# A two-helix minibinder against peptidyl-tRNA hydrolase

The target is a leafhopper (Cicadellidae) peptidyl-tRNA hydrolase, possibly a single domain of it: MASLTSILSGFAVGFATAYVLSGNVLRGLLAAATASGEGTMKMALVVRTDLKMGKGKAAAQCAHAAVSCYKRALYSAANQLQQWERDGQTKVVLATTEEQGLLQLASEAKKAGLIAVVVHDAGHTQVRSGTATVVGIGPGPQDLVNKVVGHLKLF

The starting binder has 66 residues: DLETKIIKVNMARILKQAAVRVTDRLKAAGNKDPEIHRELKTLKDTLLAQIEQLEEEIDADMAAAQ

A model of the two together, with the target as the first chain:
């Protein structure tokens, strides 16, 4: 019946309500919290084009990112993951031109409450100096994902 | 326990998503209504404080698990 994630969503709303006692602040908090759980879910995969990866390698790195995001979402975003799966697992593949761009996107996604996973090239990369190749963001609300990646061009 | 740690992580995520949306509404409102602006800023600051507290608890939980 109720999943752990459903209980967590209800707990967060209840927690925010108890913290904000009454008045317009309470109503605003409830509206913001409920809006977070609605809408279309999306995953973004951002690829470094400056690395000149071949099509097969870029596709494999994107697959690694998507699987890693999925695994993370099972624990930390299960309701949004379930909705993303029902929505057809929408994914968009976008481009950035340097490693710092990927790291900045990951940081911004995490600040927005989105899952973000940076993939490194394991076959050609030293452990301490691994080359970041792709960042996976989400699955999560489309408006939040677009806020992070909406300025990027398609890969 | 594991369920409690998962609850904190999911709650922090939800509050962060809410904070982003409140911040956007604060920017959109501008200074058109000082009372609404003040209330939205209070809400934003409250959300950020709760997020910080939750993240400190999560970090402590992670350190204890090592």
């Amino acid at each position: 019946m109720a999943s752990l994630t459903s209980i967590l969503s209800g707990f967060a709303v209840g927690f925010a309500t108890a913290y904000v006692l009454s008045g317009n602040v309470l109503r605003g908090l409830l509206a913001a919290a409920t809006a977070s759980g609605e809408g279309t879910m999306k995953m973004a995969l951002v690829v470094r084009t400056d690395l000149k990866m071949g099509k097969g390698k870029a596709a494999a790195q994107c697959a690694h990112a998507a699987v890693s995001c999925y695994k993370r979402a099972l624990y930390s975003a299960a309701n949004q993951l379930q909705q993303w799966e029902r929505d057809g697992q929408t994914k968009v593949v976008l481009a950035t031109t340097e490693e710092q761009g990927l790291l900045q996107l990951a940081s911004e996604a995490k600040k927005a409450g989105l899952i973000a996973v940076v993939v490194h090239d394991a076959g050609h990369t030293q452990v301490r100096s691994g080359t970041a190749t792709v960042v996976g963001i989400g699955p999560g609300p489309q408006d939040l994902v677009n806020k992070v990646v909406g300025h990027l061009k398609l890969f | 326990d594991l369920e409690t740690k998962i609850i904190k992580v999911n709650m922090a995520r939800i509050l962060k998503q809410a904070a982003v949306r409140v911040t956007d509404r604060l920017k959109a409102a501008g200074n058109k209504d000082p009372e609404i602006h003040r209330e939205l800023k209070t809400l934003k600051d409250t959300l950020l404080a709760q997020i910080e507290q939750l993240e400190e608890e999560i970090d402590a939980d992670m350190a204890a698990a090592q």

The site combines the target's largely hydrophobic N-terminal region with a more polar surface that includes S76, Q80, the G113 loop, D143 and K147. All structures and effects below come from computation, with nothing measured by experiment.

Each mutant is compared with its parent, the best design so far. Edited residues belong to the binder, and the residues they touch belong to the target.

## Helix 1, from S76 to K147

The first mutant is R13Y/I14E. R13 hydrogen-bonds to Q80 and the S76 backbone, and I14 rests on S9. The modelled interaction gets far weaker, and no reliable pose emerges. Putting a charge in place of the greasy I14 may be costly, but the edits are not separated.

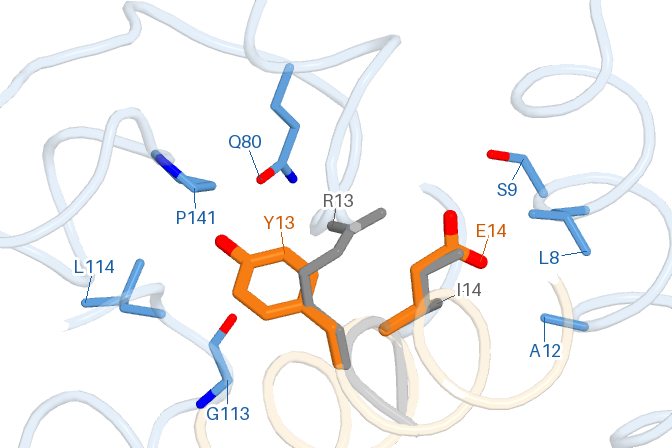
R13Y/I14E laid on the parent's pose near target S9, Q80 and G113, with old side chains gray, new ones orange and target residues blue. Dashes in these pictures mark polar contacts in a single prediction; only those that persist from model to model count as bonds in the text.

R13Y/Q50P changes the same arginine along with Q50, a helix 2 residue with no stable contact. Here the modelled interaction is far stronger, and this mutant becomes the parent. The binder shifts: Y13 lies against S76, G113, L114 and I115, while binder N10 gains a hydrogen bond to the A78 backbone. P50 makes no stable contact, but proline can bend a helix and might change how the binder sits.

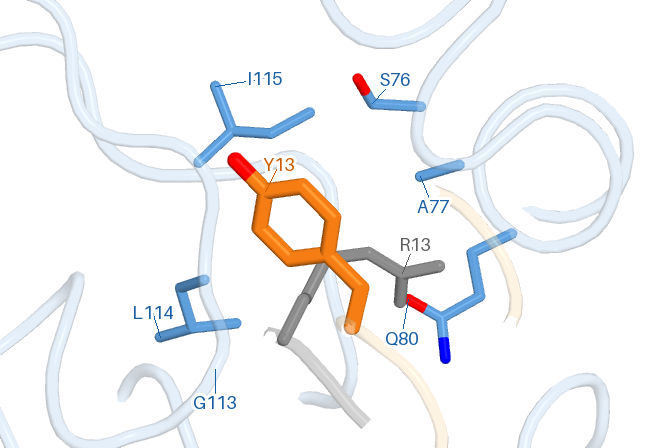
R13Y beside target S76, G113, L114 and I115.

In R21F/T42Q, R21 starts out against P141 and L144, salt-bridged to D143, while T42 has no regular partner. The predicted interaction weakens sharply, leaving no dependable pose. A rigid ring may fit poorly where a flexible, charged chain lay, though T42Q could contribute.

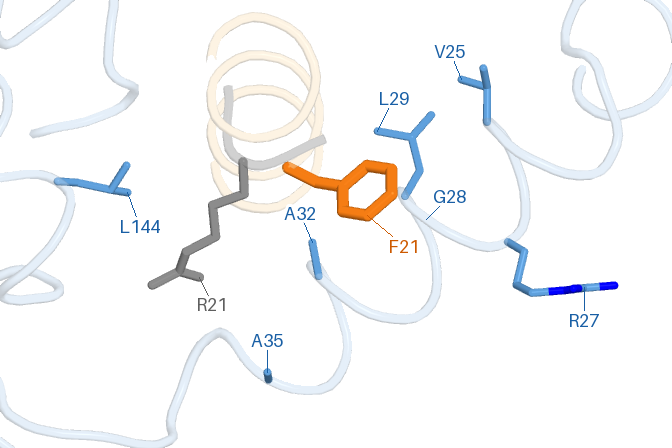
R21F laid on the parent's pose, with target L29, A32 and L144.

Y13R takes the tyrosine off S76 and the G113 loop and restores arginine. The modelled interaction strengthens, giving a new parent. R13 hydrogen-bonds to the S76 side chain and the backbones of S76 and G113, which probably suits these exposed oxygens better than a ring does. This parent differs from the start only by Q50P, so the proline earns the credit for the gain so far.

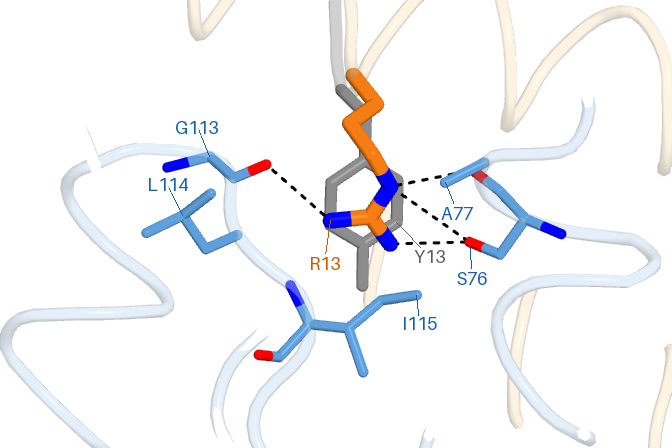
Y13R with target S76, A77 and G113.

D24S/Q53I alters D24, the salt-bridge partner of K147, and Q53, which has no lasting contact. The result is a much weaker modelled interaction. S24 still hydrogen-bonds to K147, but the pose moves and binder N10 loses its bonds to the A77 and A78 backbones. The charge pair may hold helix 1 in register, although Q53I cannot be excluded.

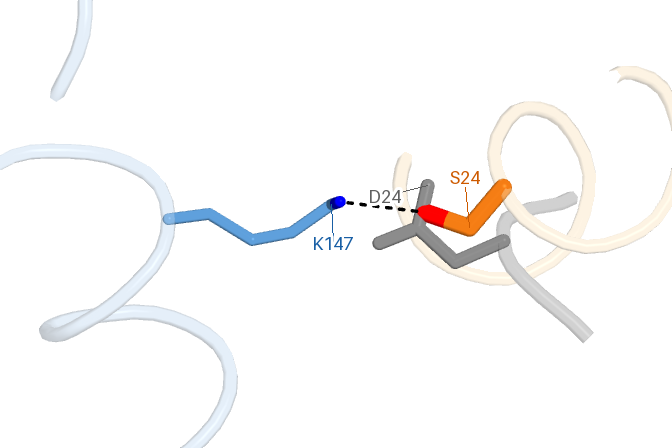
D24S opposite target K147.

## The hydrophobic region and the charged rim

A19I/L54W enlarges A19, which grazes L29, and L54, which has no consistent partner. The modelled interaction gets weaker. I19 does pack against L29 and W54 finds no partner, while binder I14 and L15 lose A33 and L29. The added bulk may disturb neighboring packing.

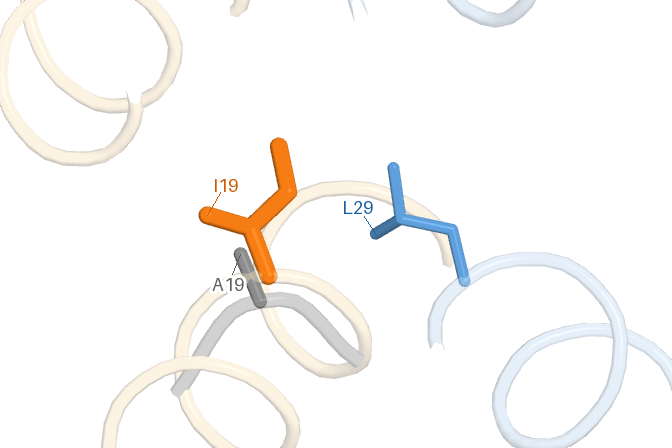
A19I next to target L29.

E39Q removes the charge from a helix 2 residue that hydrogen-bonds to S22. The modelled interaction is essentially unchanged, so the parent stays. Q39 touches L21 and bonds to the S22 backbone, suggesting that the charge is dispensable.

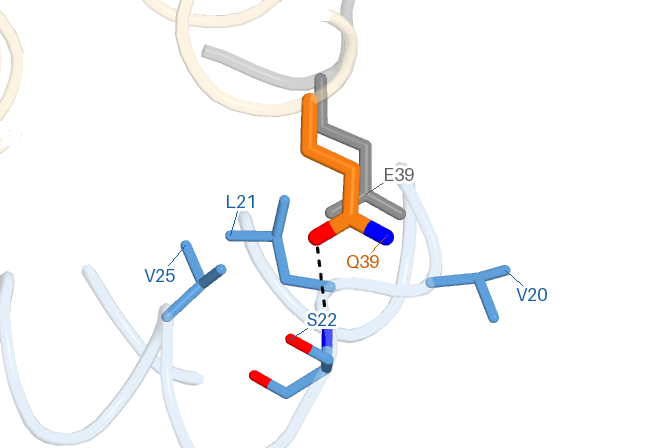
E39Q by target L21 and S22.

Next comes K16L/D59E. K16 lies on K111 and G113, while D59 forms a salt bridge with R72 and a hydrogen bond with Y75. A stronger modelled interaction results, and both edits carry forward. L16 keeps the G113 contact, and the longer E59 keeps both polar links while also packing on Y75. Removing a positive charge near the target's lysines may help, as may the extra reach, but neither edit is isolated.

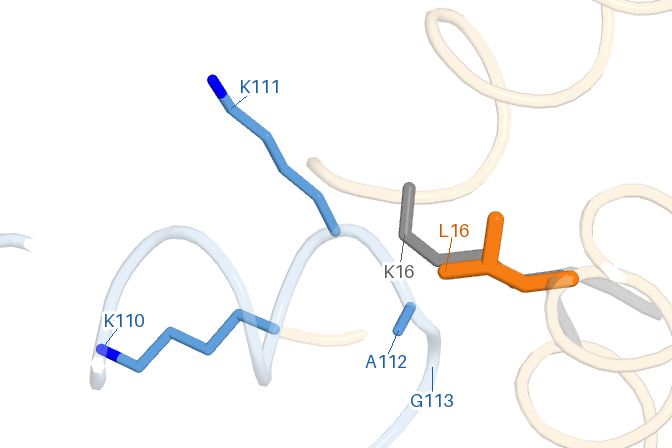
K16L near target K111 and G113.

R25E/E39N changes R25, which just brushes A32, and E39, now against L21 and bonded to the S22 backbone. Little changes in the modelled interaction. E25 has no stable contact, and N39 trades the hydrogen bond for packing on T17 and L21. Both positions seem peripheral.

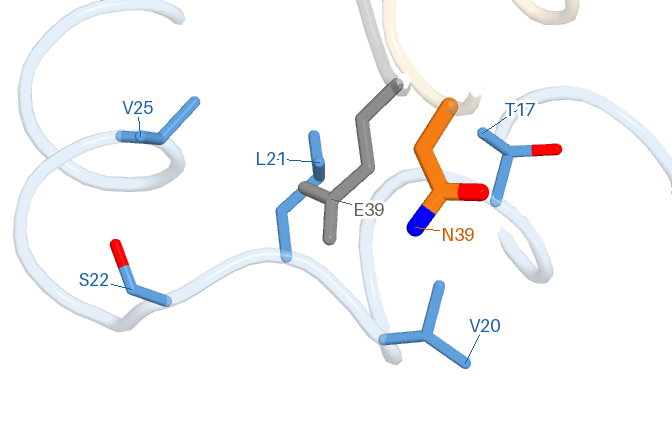
E39N among target T17, L21 and S22.

In L15Q/E55L, L15 initially packs on F15, and E55 lies along R72, Y75 and S76, hydrogen-bonding to the serine. The modelled interaction becomes far weaker, with no trustworthy pose. A polar group on a greasy patch and a greasy group on a polar one are both plausible causes.

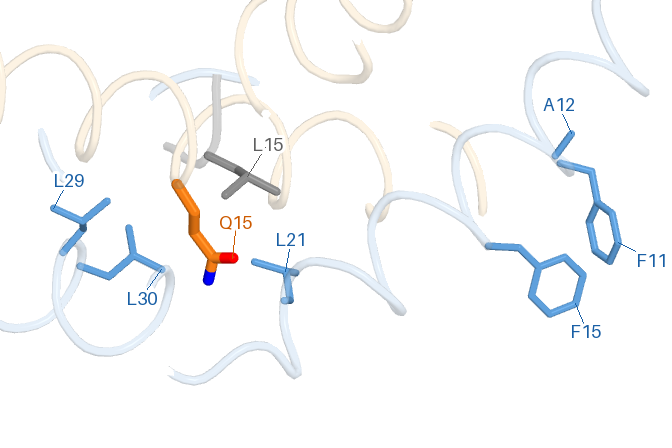
L15Q laid on the parent's pose, among target F11, F15 and L29.

I14G/E39Q removes the side chain resting on A33 and again edits the glutamate at L21 and S22. The modelled interaction holds about level. G14 and Q39 make only glancing contacts, so isoleucine's bulk at 14 appears unnecessary in this parent.

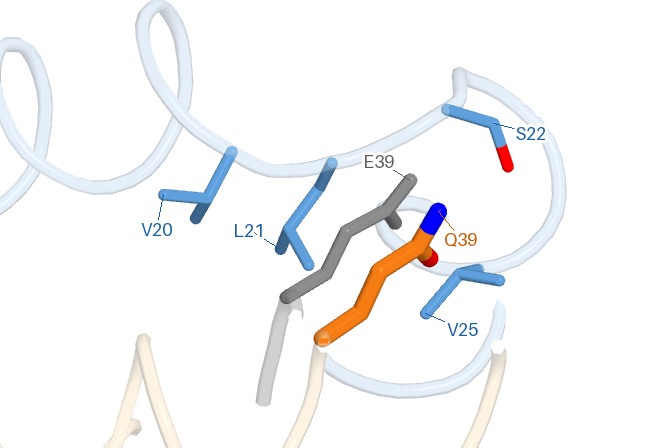
E39Q near target V20, L21 and S22.

R21K/E52L edits the arginine on P141, D143 and L144, plus a glutamate that skims K110. No clear change in the modelled interaction follows. K21 keeps the packing without the salt bridge, and L52 leans on K110. A long, flexible chain at 21 may matter more than that particular ion pair.

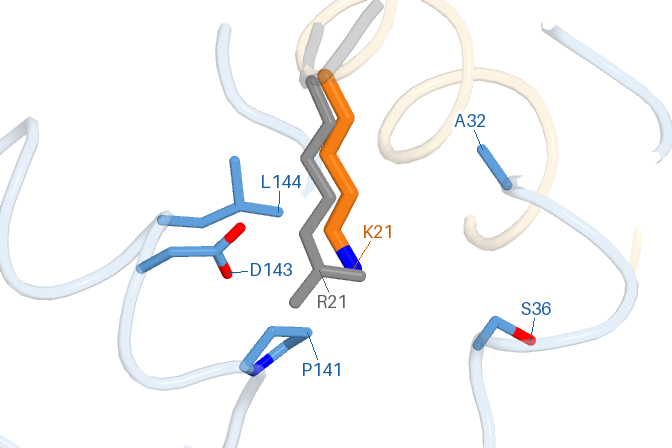
R21K with target P141, D143 and L144.

E52D shortens the same glutamate at the fringe of K110. The modelled interaction stays much as it was. D52 also hardly reaches the lysine, so there is probably little to gain or lose.

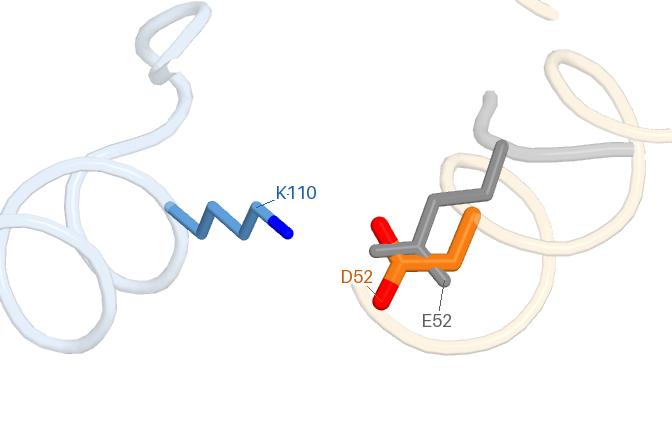
E52D beside target K110.

E39Q returns alone on the current parent, where E39 meets L21 and the S22 backbone. Again the modelled interaction is about the same. Q39 keeps L21 and bonds to the V20 and S22 backbones, a job that a neutral amide can do.

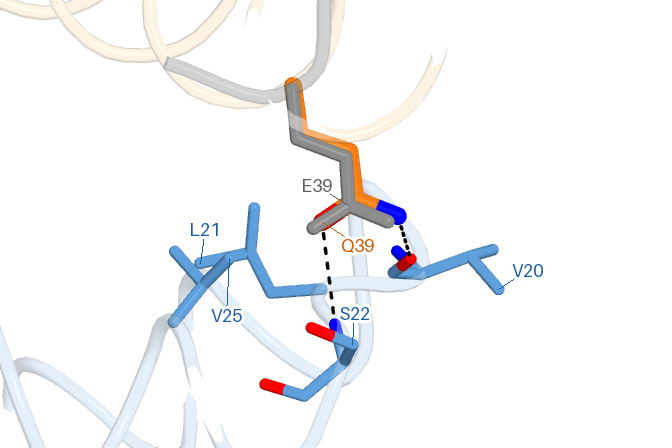
E39Q along target V20, L21 and S22.

M11I/E59R changes M11, which packs on I7, L8 and F11, and reverses the charge facing R72 and Y75. The modelled interaction scarcely moves. I11 loses those contacts, and R59 stays on Y75 but puts a like charge near R72. Binder E55 picks up a salt bridge to R72, which may compensate; the contacts do not explain why losing the methionine's packing is tolerated.

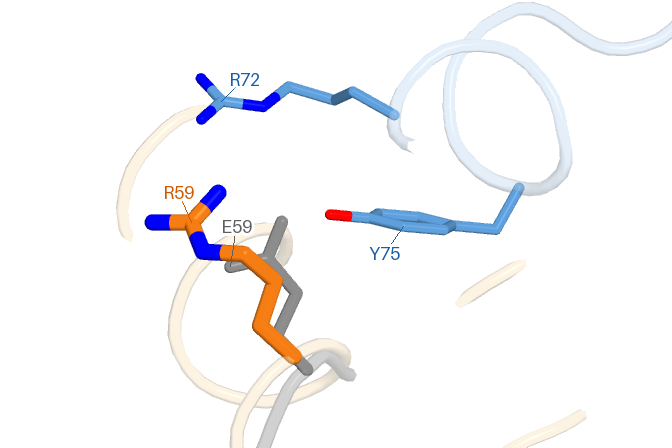
E59R facing target R72 and Y75.

E39K reverses the charge beside L21 and S22. This leaves the modelled interaction roughly unchanged. K39 lies along T17, V20 and L21 without the hydrogen bond, further evidence that this loop is indifferent to charge.

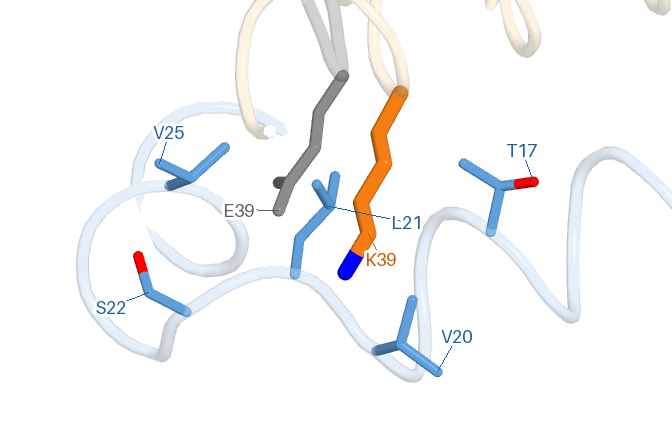
E39K against target T17, V20 and L21.

A12L/T42Y enlarges A12, in slight contact with F11, and T42, which has no steady partner. The modelled interaction is neither clearly stronger nor weaker. The pose shifts, L12 finds no partner and Y42 reaches V13. Binder E39 and L43 lose contacts, perhaps cancelling that gain.

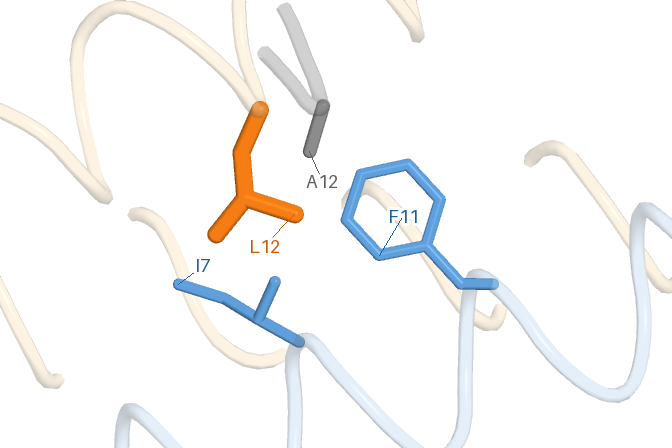
A12L near target I7 and F11.

L43E/L48G replaces two leucines, L43 on F15 and L29, and L48 on K110 and K111. The modelled interaction remains comparable. E43 keeps only L29, and G48 loses both lysines. Binder L15 and A19 gain packing on L29, so the hydrophobic contacts may simply redistribute.

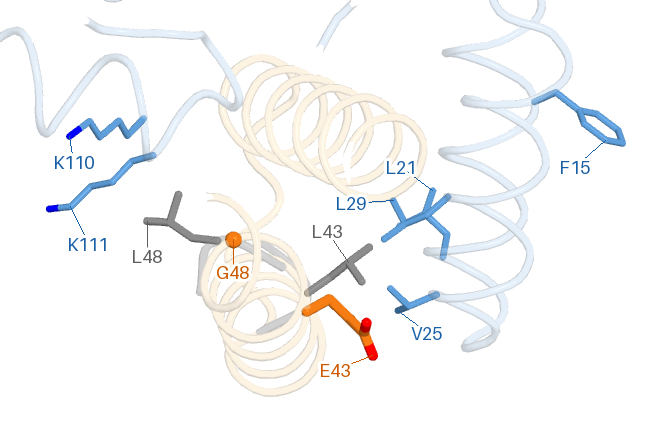
L43E/L48G with target F15, L29, K110 and K111.

A12E puts a charge on the alanine at the edge of F11. There is no appreciable change in the modelled interaction. E12 packs on the ring, presumably through its methylenes, with the carboxylate free to face water.

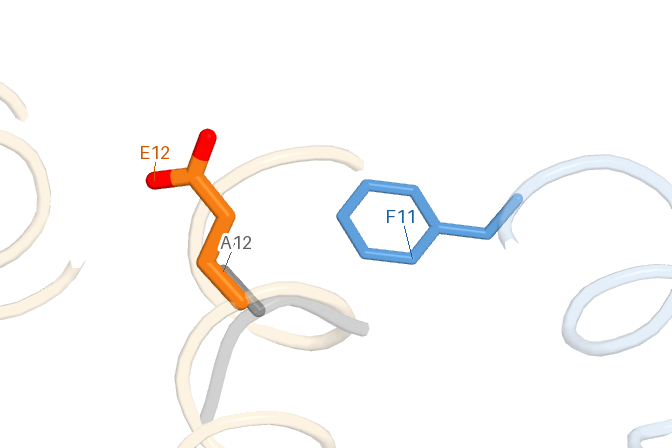
A12E beside target F11.

## The whole interface

The best design overall carries K16L/Q50P/D59E, and its confidently modelled interaction is far stronger than that of the start: DLETKIIKVNMARILLQAAVRVTDRLKAAGNKDPEIHRELKTLKDTLLAPIEQLEEEIEADMAAAQ

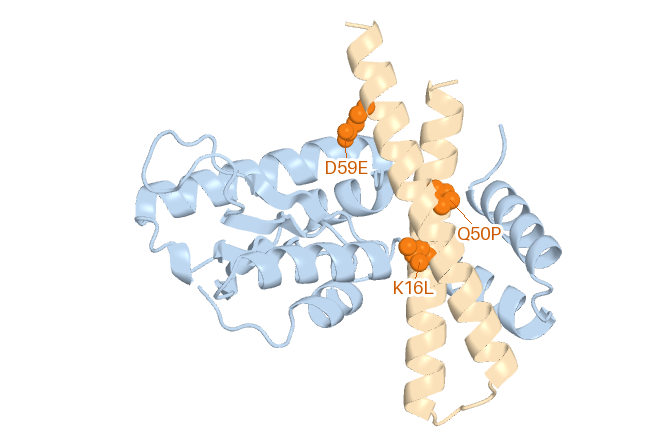
The final complex, with the target pale blue, the binder pale orange and side chains that differ from the start as orange spheres.

The predictions favor a polar helix 1 face toward the target's loops. Binder R13, preferred over tyrosine, bonds to S76 and G113. Binder N10 bonds to the Y75, A77 and A78 backbones, and Q17 to Q80 and G113, although neither is edited here. They also favor an acid at 24 for K147 and a long, flexible side chain at 21 over L144.

Toward the hydrophobic region, the favored design places binder L15, L43 and L47 on F15, with a small residue at 19; some of this packing can be traded. On helix 2, it has glutamates at 55 and 59 by R72 and Y75, although 59 tolerates arginine alongside M11I. Proline at 50 helps without touching the target, and leucine at 16 shares in a predicted gain. Positions 12, 39 and 52 accept varied side chains.

The predictions argue against charge at 14, an aromatic ring at 21, loss of the acid at 24, extra bulk at 19 and 54, and swapping polarity at 15 and 55. Each warning comes from a double mutant, so the individual culprits remain uncertain.